# Nanobody substitutions against RNA polymerase subunit omega

The target was DNA-directed RNA polymerase subunit omega from Halobacteroidaceae.

Target sequence: MLSYPGMNELVEKCGSAFSAVIVSAKRARKMNEGAESLLDEYRGTKDVSKALEEIIADKLRPVEKR

Starting nanobody (VHH), numbered sequentially: DVQLVESGGGLVQAGGSLRVSCAASGRTFSINAMGWFRQAPGKEREFVAAITLSGGSTYYADSVKGRFTISRDSAKNTVYLQMNSLKPEDTAVYYCAALRIFDLDDSGTIPFTFYWGQGTQVTVSS

All structures and binding outcomes are computational predictions, not measurements.

## G108Q

Binder G108, in CDR3, formed a backbone hydrogen bond with target strand residue R61. G108Q left predicted affinity about unchanged, and the parent was kept. Q108 preserved that bond, which needs no particular side chain. Binder T109 lost its hydrogen bond to R61, while binder T113 gained one to the target K65 backbone.

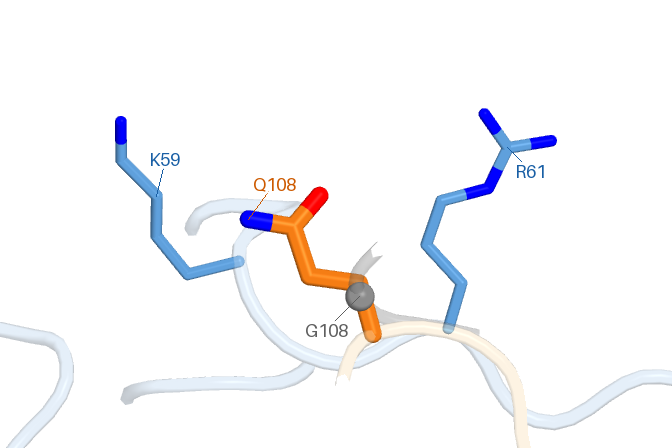
G108Q near target K59 and R61, with the old side chain gray, the new one orange and target residues blue. Only one of the repeated predictions is pictured each time, with dashes for its possible hydrogen bonds; a bond that most other predictions lack is treated as absent in the text.

## Y59I and F112W

Binder Y59 (CDR2) lay against target V21. Binder F112 (CDR3) contacted target S19 and P62 to E64, with backbone bonds to V63 and K65. The predicted verdict was a loss. The variant could not be placed reliably on the target. Tryptophan may have crowded the space between helix and strand, but Y59I could also have been responsible.

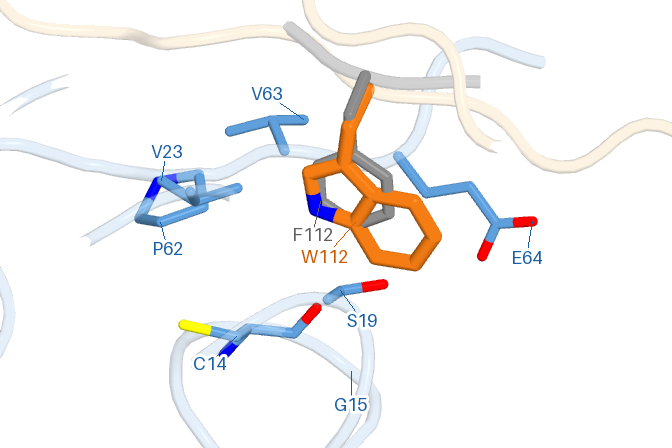
F112W with target C14, S19, V23 and P62 to E64.

## F102I and F112K

In binder CDR3, F102 rested on target K65, and F112 bridged the target helix and strand. For this variant, predicted binding weakened, and no dependable binding mode emerged. Lysine would put a charge beside target P62 and V63, a plausible cost, although the substitutions were not separated.

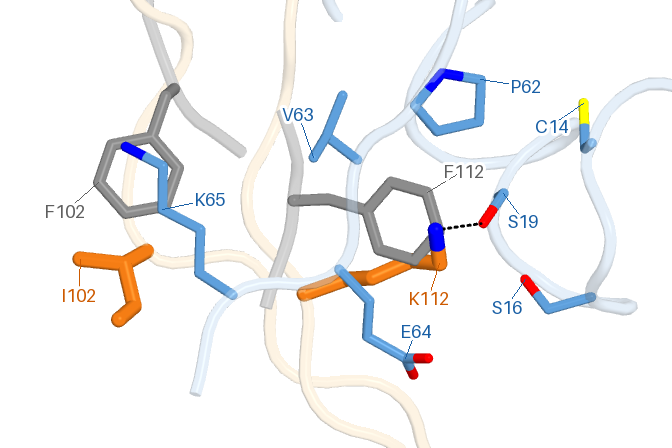
F112K and F102I with target S19 and P62 to K65.

## I110D and P111W

Binder I110 (CDR3) contacted target V23 and L60 and paired its backbone with R61 and V63. Neighbouring P111 touched target K65. Together the substitutions lowered predicted affinity. The model found no convincing complex. Aspartate may have been poorly suited to these nonpolar contacts, and replacing proline may have loosened the loop.

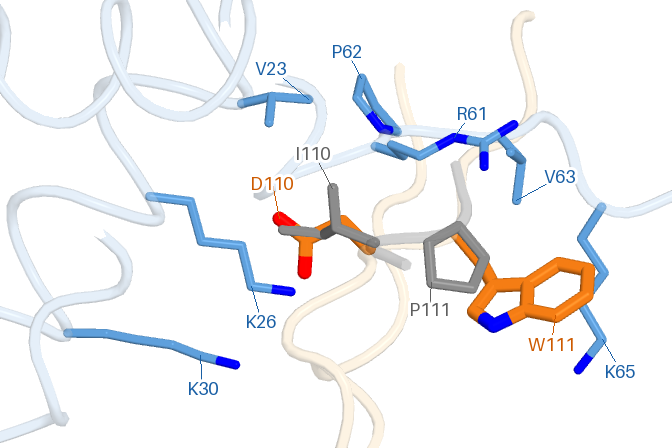
I110D and P111W with target V23, K26, R61 to V63 and K65.

## I101Y

Binder I101 (CDR3) sat against target helix residues I22, V23 and K26, with a backbone hydrogen bond to K26. The prediction for I101Y was a loss. Its position on the target became uncertain, suggesting that the aromatic ring was too large to fit against the helix.

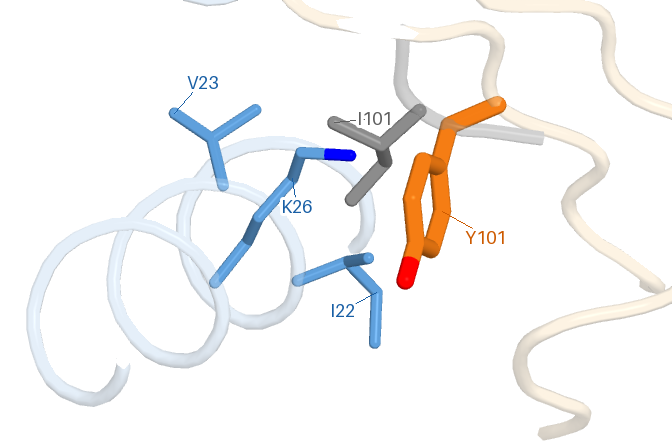
I101Y with target I22, V23 and K26.

## A50L and D103T

Binder A50 (CDR2) touched target F18, and binder D103 (CDR3) formed a salt bridge with target K26. With both replaced, the expected strength of binding fell, and no reliable arrangement was found. Leucine may have crowded F18, while threonine removed the charge complementing K26. Either could have mattered.

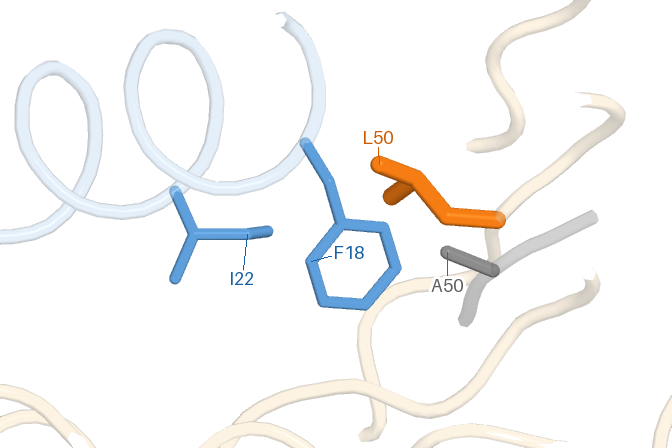
A50L with target F18 and I22.

## G35F

Binder G35 (CDR1) only grazed target F18. G35F reduced predicted affinity. The variant could not be docked with confidence, probably because the new ring competed for the space that F18 occupied.

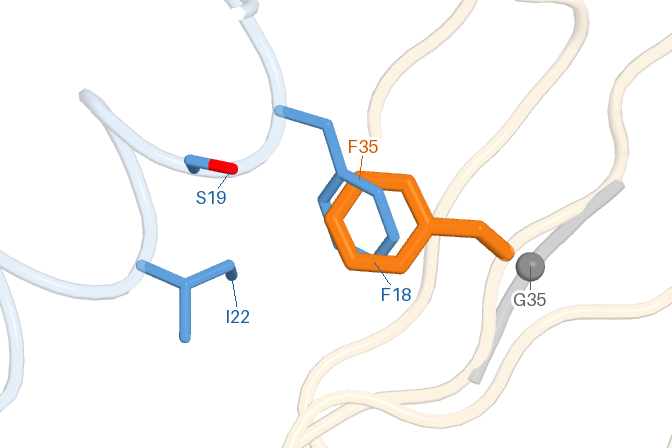
G35F, laid onto the parent's pose, with target F18, S19 and I22.

## F112L

Binder F112 lay between target S19 and the P62 to E64 strand. The computed verdict on F112L was a gain, and this variant became the parent. L112 kept the backbone bonds and contacted target V23, P62 and V63, while binder I110 lost its V23 contact. Binder F37, F47 and A97 newly reached target S16, A17 and F18, respectively. The smaller nonpolar side chain may have let the helix settle closer.

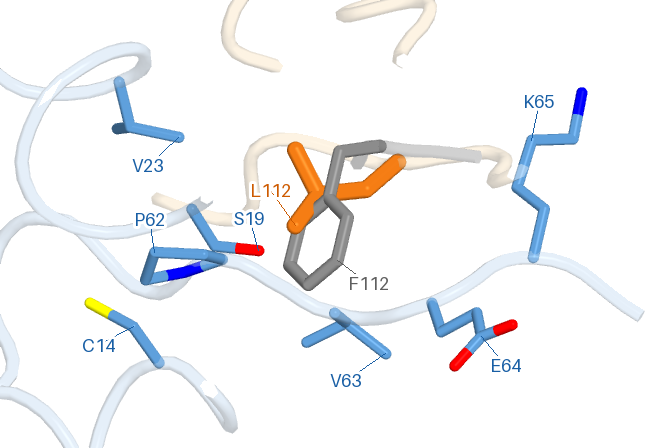
F112L with target S19, V23 and P62 to K65.

## I110T and L112Y

Binder I110 contacted target L60, and binder L112 contacted target V23, P62 and V63. For this pair, modelled binding weakened. T110 touched L60 and P62. Y112 hydrogen-bonded to the target C14 backbone and reached S19 and E64, but lost V23. Binder A97 and L104 lost contact with target F18 and L60, respectively. The returning ring may have undone leucine's closer fit, although threonine's polarity could also have contributed.

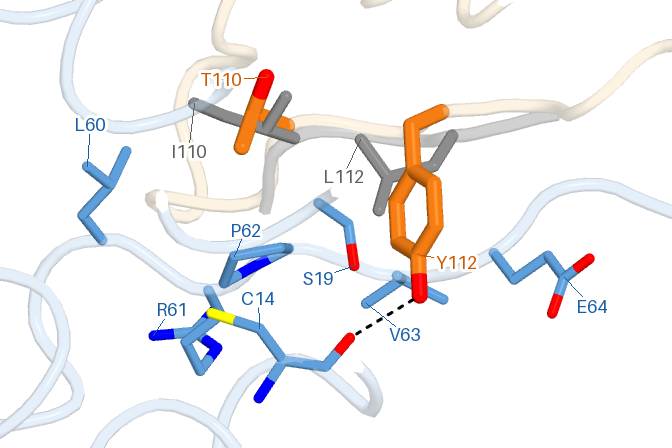
L112Y and I110T with target C14, S19 and L60 to E64.

## S107Y and L112Y

Binder S107 (CDR3) made a backbone hydrogen bond to target R61, and binder L112 lay against target V23, P62 and V63. These substitutions decreased predicted affinity. Y107 kept the bond. Y112 again bonded to target C14, and binder A97 again lost target F18. Two losses sharing L112Y pointed to the tyrosine despite its extra hydrogen bond, though it was never tested alone.

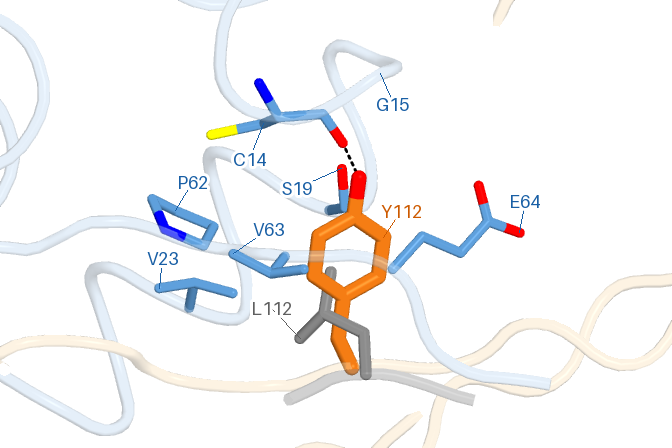
L112Y with target C14, S19, V23 and P62 to E64.

## F102G and T109V

In binder CDR3, F102 touched target K65, while T109 hydrogen-bonded to target R61 and contacted V63. The pair registered a predicted gain and was carried forward. G102 made a backbone hydrogen bond to target K26. V109 kept only the V63 contact, and binder I110 gained target P62. Several interactions disappeared, including the salt bridge from binder D103 to K26. Glycine may have eased the loop's turn, and valine suits a strand, but neither could be credited individually.

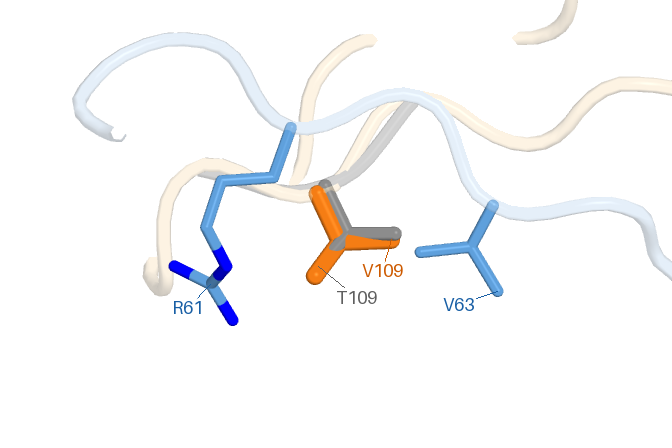
T109V with target R61 and V63.

## Y59F and G108Y

In the new parent, binder Y59 contacted target V21 and I22, and binder G108 paired with the target R61 backbone. For this variant, the predicted strength of binding declined. F59 retained both contacts, and Y108 kept the backbone bond while reaching target L38 and K59. Binder F37 lost target S16, and binder I110 lost target P62. The contacts did not clearly explain the result.

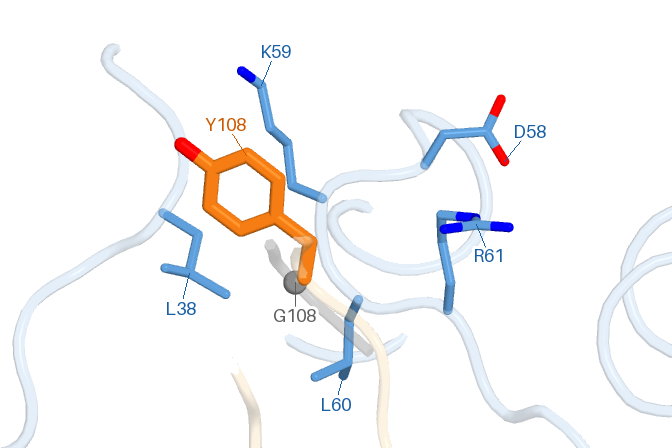
G108Y with target L38 and D58 to R61.

## L99F and T113Y

In binder CDR3, L99 lay against target F18 and I22, and T113 only brushed target K65. The substitutions sharply lowered predicted affinity. F99 added contacts with target S19 and V23, and Y113 rested on K65. Contacts thus increased without benefit. The ring at 99 may have wedged against the helix, although T113Y could not be excluded.

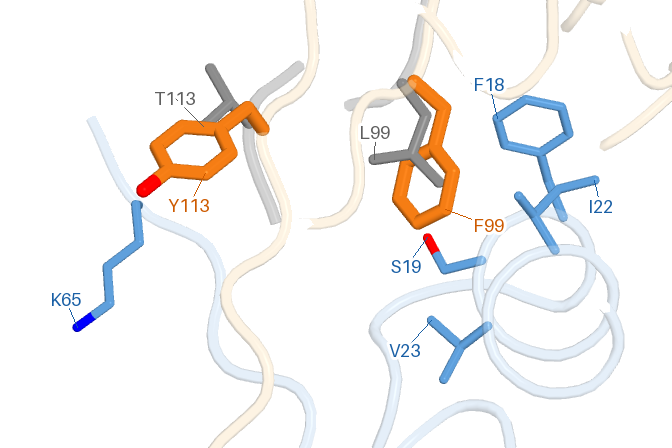
L99F and T113Y with target F18, S19, I22, V23 and K65.

## Y59L and G108Q

Binder Y59 covered target V21 and I22, while binder G108 met target R61 through its backbone. The modelled result was a loss. L59 touched target A17 and V21 but not I22, and Q108 added target K59. The salt bridge between binder D103 and target K26 returned. Since G108Q had been neutral in an earlier parent, removal of the tyrosine was the likelier cause.

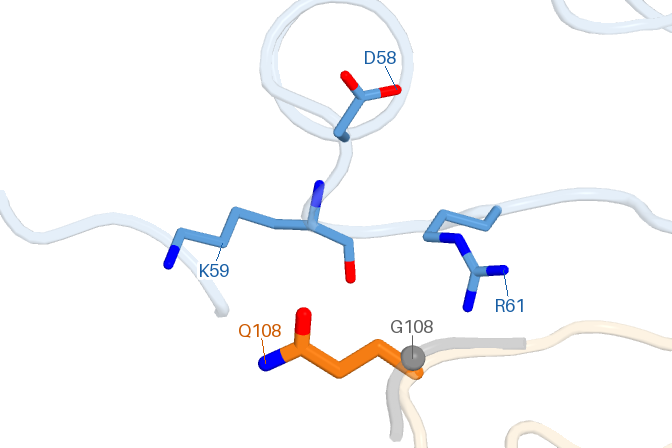
G108Q with target D58, K59 and R61.

## A33L and L112E

Binder A33 (CDR1) touched target F18 and I22, and binder L112 touched target P62 and V63. For this variant, expected binding weakened greatly, and the model could not settle on a complex. Leucine may have overfilled the space by the helix, while glutamate placed a charge on a nonpolar patch near target E64. Their effects were not resolved.

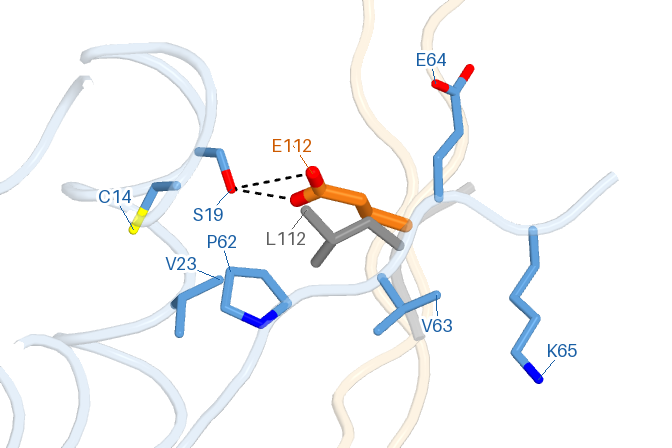
L112E with target S19, V23 and P62 to K65.

## G35A and I101V

Binder G35 made only marginal contact with target F18, and binder I101 lay along target I22, V23 and K26. The pair raised predicted affinity and defined the next parent. A35 contacted F18, while V101 gave up I22 but kept V23, K26 and its backbone bond. Binder D103 regained the K26 salt bridge, and binder L104 contacted target L60. A methyl group may have filled a gap too small for phenylalanine, and valine may have seated the loop better, but neither was tested alone.

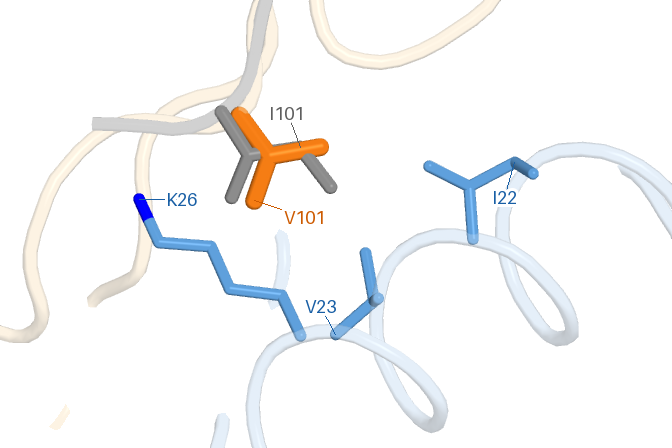
I101V with target I22, V23 and K26.

## A50I and V109W

Binder A50 bordered target F18, and binder V109 rested on target V63. The predicted verdict was a large loss, and the parent was retained. No trustworthy placement was obtained. As with A50L, a larger side chain may have obstructed F18, although tryptophan could also have disturbed the strand pairing.

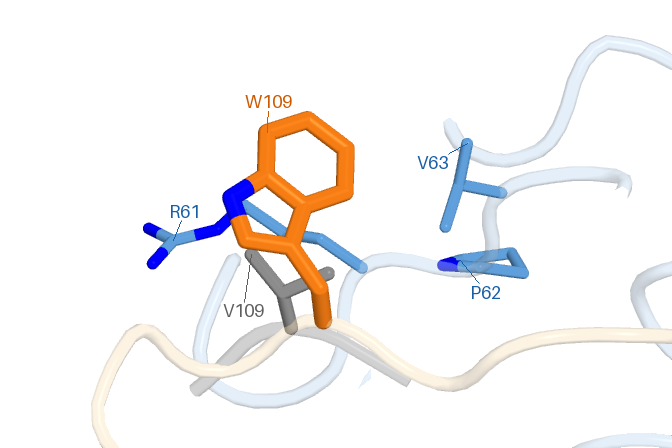
V109W with target R61, P62 and V63.

## Final design and target preferences

The best design carried G35A, I101V, F102G, T109V and L112 in place of F112. It was predicted to bind far better than the starting nanobody, with moderate confidence in the modelled interface.

Final sequence: DVQLVESGGGLVQAGGSLRVSCAASGRTFSINAMAWFRQAPGKEREFVAAITLSGGSTYYADSVKGRFTISRDSAKNTVYLQMNSLKPEDTAVYYCAALRVGDLDDSGVIPLTFYWGQGTQVTVSS

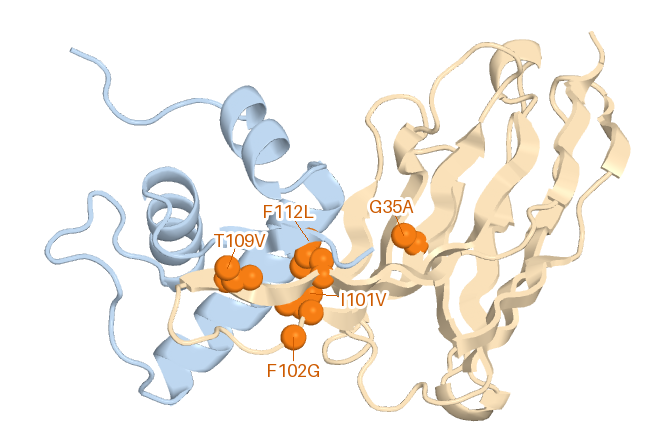
The final complex, with the target pale blue, the binder pale orange and substituted side chains as orange spheres.

The predictions favored a close nonpolar enclosure for target F18, formed by binder A33, A35, F37, F47, A50, L99 and F114. Alanine suited positions 33, 35 and 50, and leucine suited 99. Every variant with a larger residue at these sites fared worse, although only G35F was tested alone. Further along the target helix, the favored binder residues were tyrosine at 59 against V21, a compact aliphatic residue at 101 against V23 and K26, and glycine at 102. Binder D103 paired with target K26 and binder S54 hydrogen-bonded to target R29, though the salt bridge did not consistently track predicted affinity.

The target strand was held by backbone hydrogen bonds from binder S107, G108, I110 and L112 to target R61, V63 and K65. Here the predictions favored aliphatic side chains at binder 109, 110 and 112, facing target L60, P62 and V63, while 108 tolerated glutamine. Leucine at 112 gave the only gain traceable to a single substitution. Overall, the predictions argued against charges at 110 or 112, aromatic rings at 35, 101 or 112, and bulk that added contacts without improving the fit.